# Editing a minibinder against FlgN

The target is FlgN from Negativicutes: MKQQWEKLIAVLDEMLALYRAILSLSQEKRSILVAADGQKLEQITKQEELLILQAGKLEKRREKVISEIGASQGFGPSETNISKLKELTDDTTAKRLDEISEQLTKVFAELGTVNEVNTKLIKQALVFVNYNINILAQSTTSPTYAPEGKSGQTGNSRNWVDRKV

The starting binder has 88 residues: MSSKDDPAPELFFELFGDDNFILILNLELAMTAAIILFFKFLEKFSDSDDGPGSPDDDEKKSPLKEMAEKLKEEVEEAMEEYDKVKEE

Structure prediction before any mutation:
């Protein structure tokens, strides 16, 4: 029983450190997206992928440890949040759980804010990608006529030939 | 406001009630990867003005268009899932 609570604390501490590292990379990623530096974007995205994969593994370990605690206490898997877990353990462990959960919440809130900014920049880049895909699709089938009646986004266009070649 | 009025949605969301935060990070990663792949394709076509020796127009168009459409679908699905998960 004490051993399972110690495992839980250890997993949560590892998660805290890992999500702080992810936050740091996400903050750097914002500058890279603004600069439109594709090489640096690829490099940092590889680092993020490794950290997020590790985070997924830690989430699985956390779920397993919490499930083991729940089984030994006789409650179902649907009621395994920190608030309930605090009621099942001693005051020292409960205080530790509070401290870690507060720090995790802060990191998640900061990461959510940074991700919102990054997602907006990513969505803008995807609009640009979409536009170029449509131009490329038309360029391979387009004679030299100007199809004004086709809503205009692809109309008179040799644009991508001038800009992309 | 990202959360409606529930004082606990981010705490519950981030702490153990839902794995959506990892999903959010993976969806953002997938969208970024799509951008990187697209710019790599542009670099290849920019370096080779006519590609690998002027095949038929259908052959040049078909692989690029098919890949571009698939990439677009994956991105739109990721963006929709991201927005749905953020709503919750």

The site is mostly helical. The binder's second helix lies across hydrophobic target residues such as L41, I52, I122 and L126, with the charged K29 and E42 among them, while its first and third helices add flanking contacts. All structures and binding effects here are computational predictions, not measurements. Each mutant is compared with the reference, the best design so far.

## 1. L11W

How should L11W affect complex formation? It is predicted to be disfavoured. L11, in the binder's first helix, only grazes target T105, and with tryptophan the binder cannot be placed reliably. So faint a starting contact leaves the cause unclear.

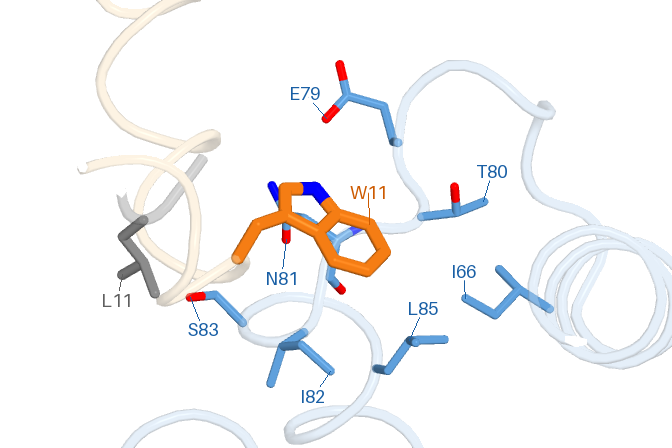
L11W laid onto the earlier pose near target I66, N81 and I82, with the old side chain gray, the new one orange and target residues blue. Throughout, dashed lines are the polar contacts of just the one model drawn; the text follows the consensus of the predictions, so the two can differ.

## 2. I35L

Following I35L, how does the binder compare with the reference? It is predicted to bind better. In the second helix, I35 rests on target I122, A125 and L126. Leucine trades I122 for L41, and the binder shifts so that its L25 and E28 reach target N115. Branching farther from the backbone may suit this hydrophobic patch. This mutant becomes the reference.

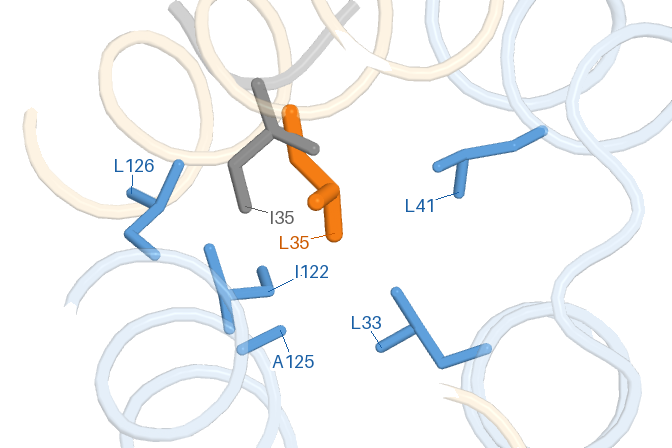
I35L among target L41, I122, A125 and L126.

## 3. L11W+K65F+K86Y

Is L11W+K65F+K86Y predicted to bind more strongly? Yes, and all three edits carry forward. Binder position 11 gives up contacts with target T105 and A109. In the third helix, position 65 has no lasting contact before or after, and position 86 moves from brushing target V117 to brushing N115 and T119.

The gain may come from the altered pose, in which binder E28 hydrogen-bonds to target N118 and binder F41 meets target L136. No single edit can take the credit.

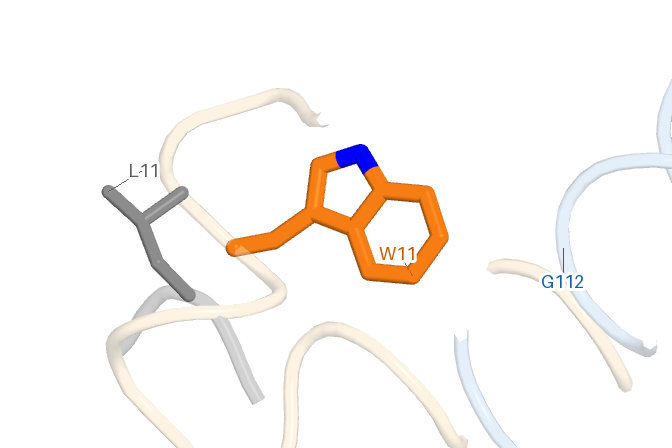
L11W near target G112, with the old binder laid onto the new pose.

## 4. D5K

Would D5K bind better or worse than the reference? Neither; the prediction is about the same, and the reference stays. This binder loop position has no stable target contact with either charge.

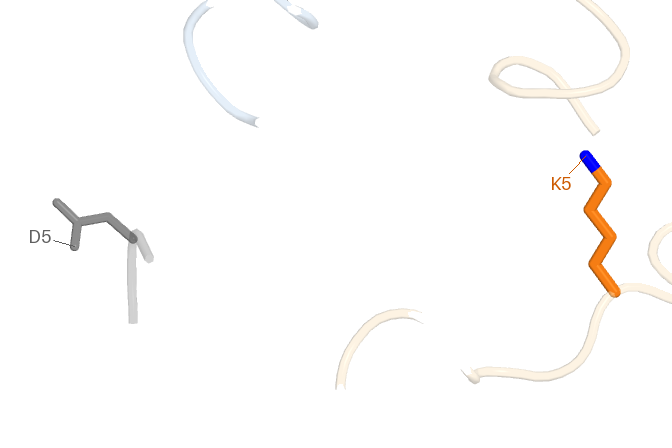
D5K, with the old binder laid onto the new pose and no target residue close enough to draw.

## 5. E28R

What should E28R do to complex formation? It is predicted to be strongly disfavoured, with no dependable pose. Binder E28, in the second helix, forms a salt bridge with target K29, hydrogen-bonds to N118 and lies against N115, T119 and I122. Arginine would remove a like-charge pairing with target E48, but probably creates a costlier one with K29.

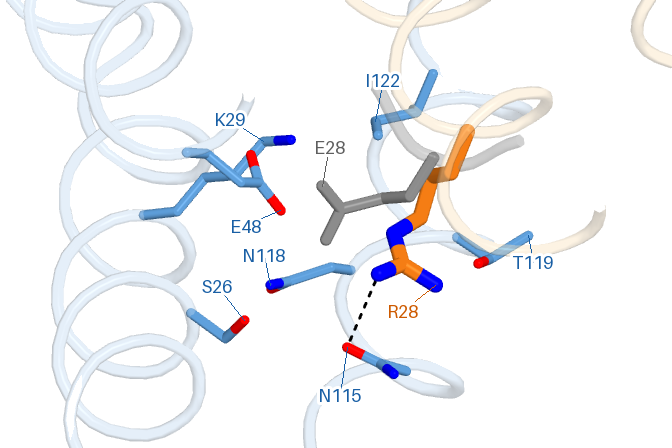
E28R among target K29, E48, N115, N118 and I122.

## 6. E28D

With E28D, how does binding compare? It is predicted to be worse. Aspartate keeps the salt bridge to target K29 and remains near E48, but hydrogen-bonds to T119 instead of N118 and loses glutamate's packing. Charge alone seems insufficient here, and reach appears to matter too.

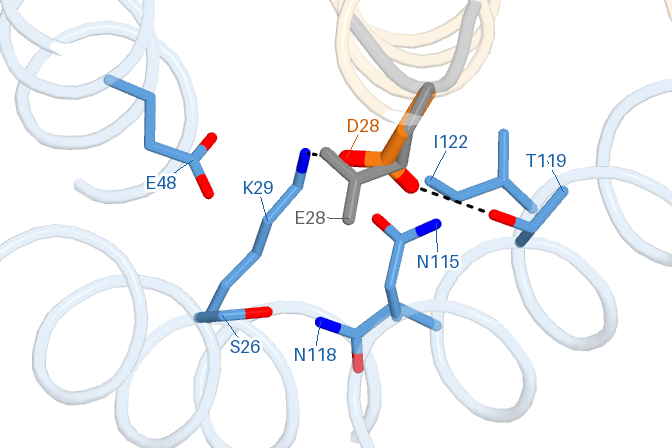
E28D beside target K29, E48, N118 and T119.

## 7. D57W

Is D57W expected to bind more strongly? No, more weakly. Binder D57 sits in a loop without steady target contact. Tryptophan reaches target T140 and hydrogen-bonds to the backbone of S139, but the pose moves, and binder L25 and M31 leave target N115 and I122. The peripheral gain may come at the centre's expense.

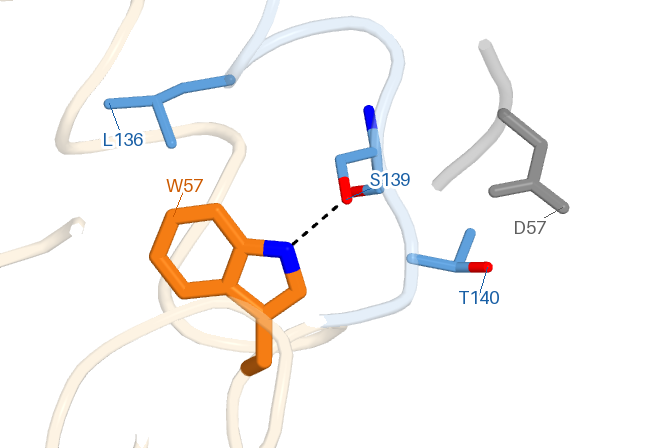
D57W near target L136, S139 and T140, with the old binder laid onto the new pose.

## 8. W11Y+G17S+L71Y

Would W11Y+G17S+L71Y bind better or worse? Far worse, by prediction. Binder position 11 still holds no contact, and S17, in a loop, skims target E59 and R62. In the third helix, L71 rests on target V129 and I133, whereas tyrosine reaches A36, A125, F128 and the backbone of L33. Binder E28 loses its hydrogen bond to target N118, and binder M31 leaves I122. The larger ring may displace the binder, though its effect is not isolated.

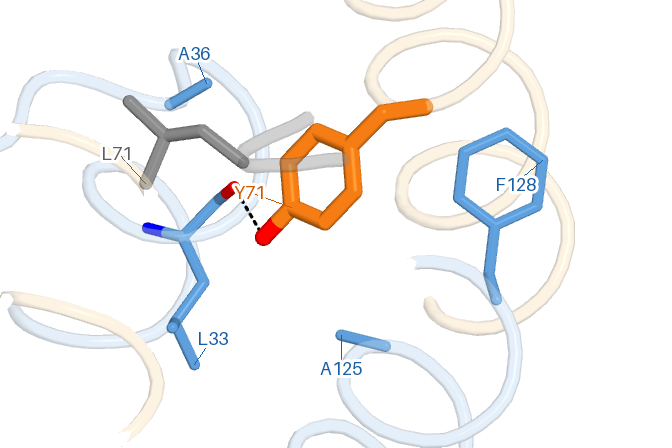
L71Y near target L33, A36, A125 and F128, with the old binder laid onto the new pose.

## 9. F12W+L25I+D50Y

How should F12W+L25I+D50Y affect complex formation? It is predicted to be essentially unaffected, so the reference stays. Binder position 12 loosens its contact with target F108, and position 50 engages nothing either way. Binder I25 keeps leucine's contacts with target I52, L111 and N115, suggesting that this patch accepts either shape.

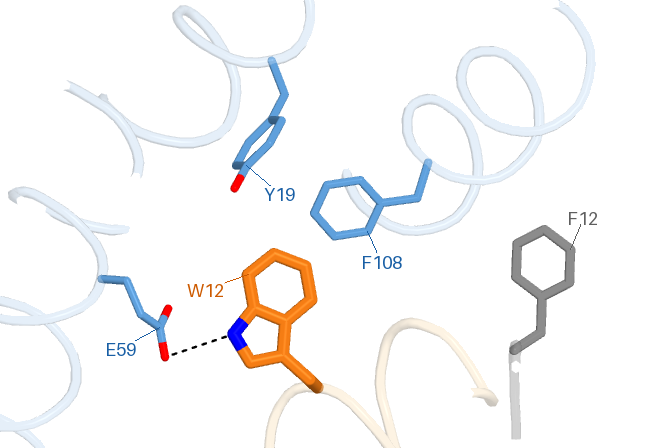
F12W near target Y19, E59 and F108, with the old binder laid onto the new pose.

## 10. A34K+E59F+K72R

After A34K+E59F+K72R, how does the binder compare? It is predicted to bind far worse. Binder A34, in the second helix, touches target L126, a contact lysine loses. Binder F59 gives its loop a contact with target T140, and R72 adds N130 to the I133 contact of K72. Meanwhile binder E28 loses its bond to target N118. A long, charged side chain beside hydrophobic L126 is a plausible problem, but the edits cannot be separated.

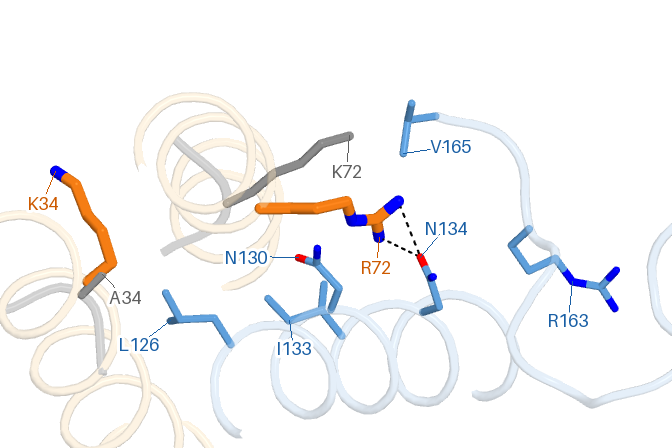
K72R and A34K near target L126, N130 and I133.

## 11. I36F

Is I36F predicted to bind more strongly? No, much more weakly, and its placement becomes uncertain. In the second helix, binder I36 fits against target L41, E42 and T45. Phenylalanine is also hydrophobic, but its rigid ring is probably too large for this space.

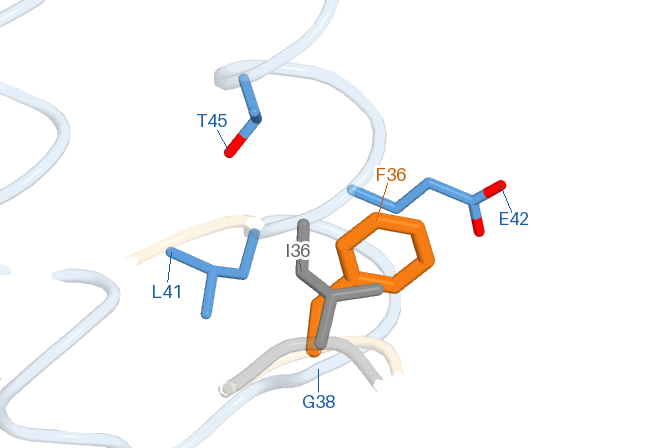
I36F beside target G38, L41, E42 and T45.

## 12. D50K+S54L+E59F

Would D50K+S54L+E59F bind better or worse? Worse, according to the prediction. Binder positions 50 and 54 stay unengaged, while F59 again finds target T140. The shifted pose brings binder D19 near the like-charged target E63, which may contribute, but the contacts offer no clear explanation.

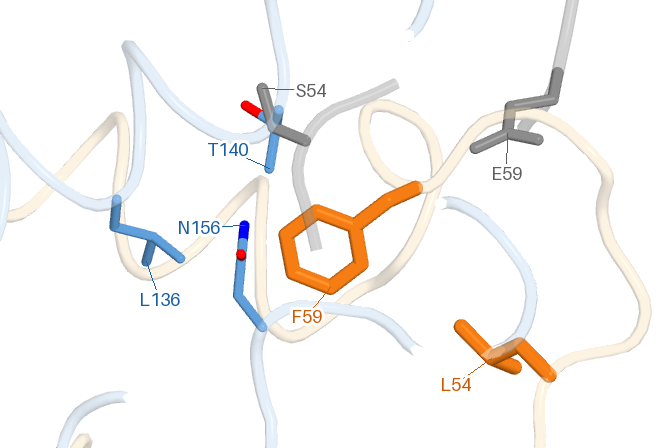
E59F and S54L near target L136, T140 and N156, with the old binder laid onto the new pose.

## 13. T32S+L35Y+F39S

What should T32S+L35Y+F39S do to complex formation? It is predicted to be strongly disfavoured. All three edits lie in the binder's second helix. S32 keeps threonine's hydrogen bond to target K29 but loses its packing on K29, L41 and T45. Y35 adds target L126 and V129, while S39 gives up phenylalanine's hold on A36, G38 and L41. Crowding at 35 or lost hydrophobic cover at 39 could each be responsible.

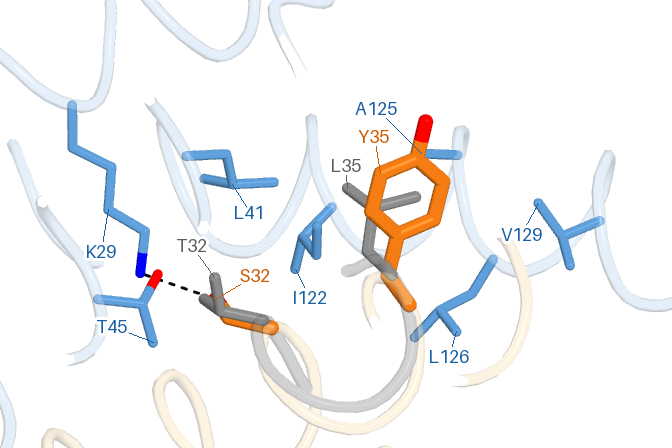
L35Y and T32S among target K29, L41, T45, I122 and L126.

## 14. T32D

Following T32D, how does binding compare? It is predicted to be far worse. Aspartate turns the hydrogen bond with target K29 into a salt bridge, but loses L41 and sits near the negative E48. Binder E28 also loses target N115 and N118. A second carboxylate beside E48 probably costs more than the bridge returns.

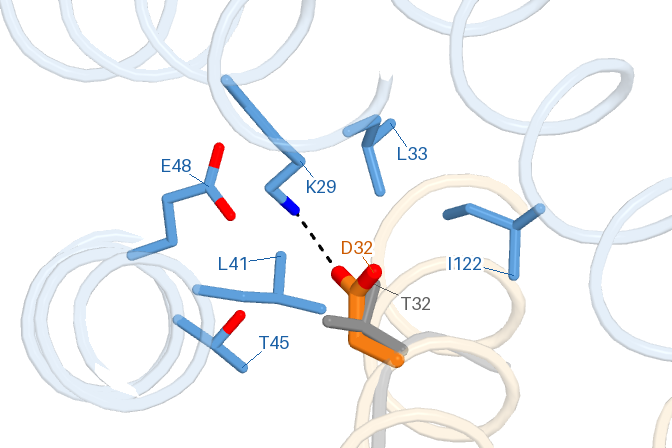
T32D near target K29, L41, T45 and E48.

## 15. Y82H

Is Y82H expected to bind more strongly? No, far more weakly. In the binder's third helix, both rings lie on target T119 and K123, and histidine even adds a hydrogen bond to K123. However, binder E28 loses its bond to target N118, and binder M31 leaves I122. The larger tyrosine may help seat these neighbours.

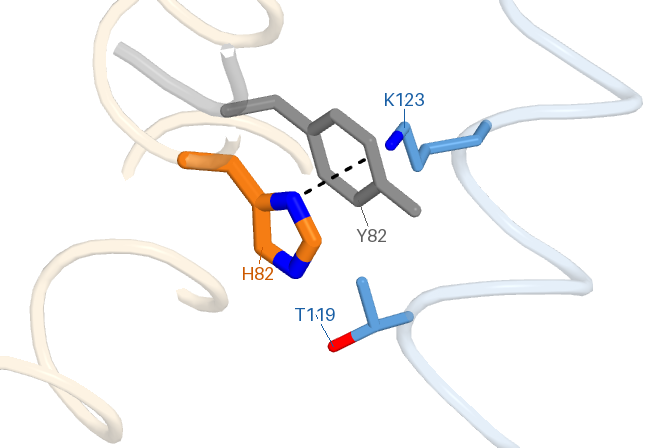
Y82H beside target T119 and K123.

## 16. F12E+T32S+M79L

Would F12E+T32S+M79L bind better or worse? Better, by prediction, and all three edits are kept. Binder position 12 leaves target F108 and merely brushes N81. S32 retains the hydrogen bond to target K29 and the contact with T45. In the third helix, L79 keeps target L126 and V127 and exchanges K123 for N130, while binder L35 regains L126.

A closer fit around L126 may help, though no edit is isolated. Binder E28 loses its bond to target N118 here too, so that bond appears dispensable.

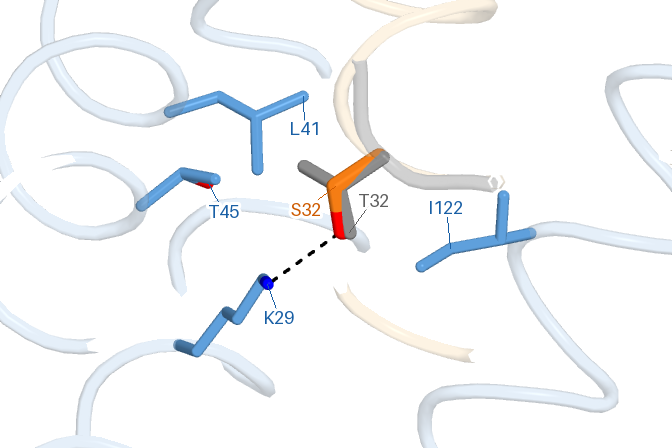
T32S among target K29, L41, T45 and I122.

## What the target wants

The best design carries L11W+F12E+T32S+I35L+K65F+M79L+K86Y: MSSKDDPAPEWEFELFGDDNFILILNLELAMSAALILFFKFLEKFSDSDDGPGSPDDDEKKSPLFEMAEKLKEEVEEALEEYDKVYEE

It is predicted to bind far better than the start, with a confidently modelled interface.

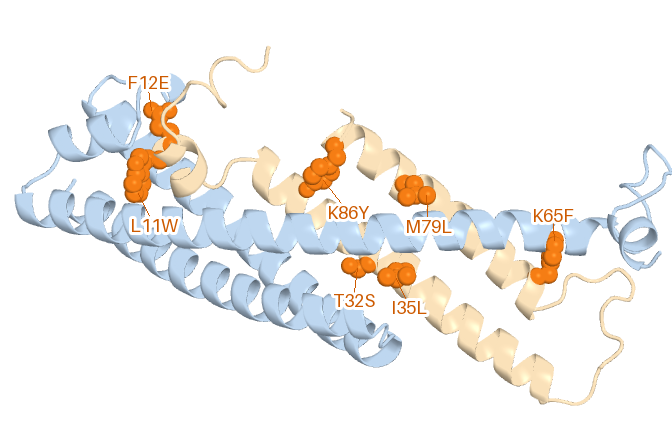
The final complex, with the target pale blue, the binder pale orange and side chains changed from the start shown as orange spheres.

The binder's second helix carries the interface. The predictions favour glutamate at 28, with the charge and reach to pair with target K29, and a small, neutral hydroxyl at 32 that bonds to the same lysine. Around these, they favour aliphatic side chains: leucine or isoleucine at 25 against target I52 and L111, leucine at 35 between L41 and I122, and isoleucine at 36 against L41 and T45.

In the third helix, they favour tyrosine over histidine at 82, against target T119 and K123. Binder V75 and L79 join M31 and A34 in covering target L126, and binder F39 covers A36 and L41, although these positions are never tested alone.

The predictions argue against a positive or shortened side chain at 28, an acid at 32 and a bulky ring at 36. Aromatic residues in the loop near target T140 add contacts without predicted benefit, and a new salt bridge or hydrogen bond appears to count for little when it unsettles the central packing.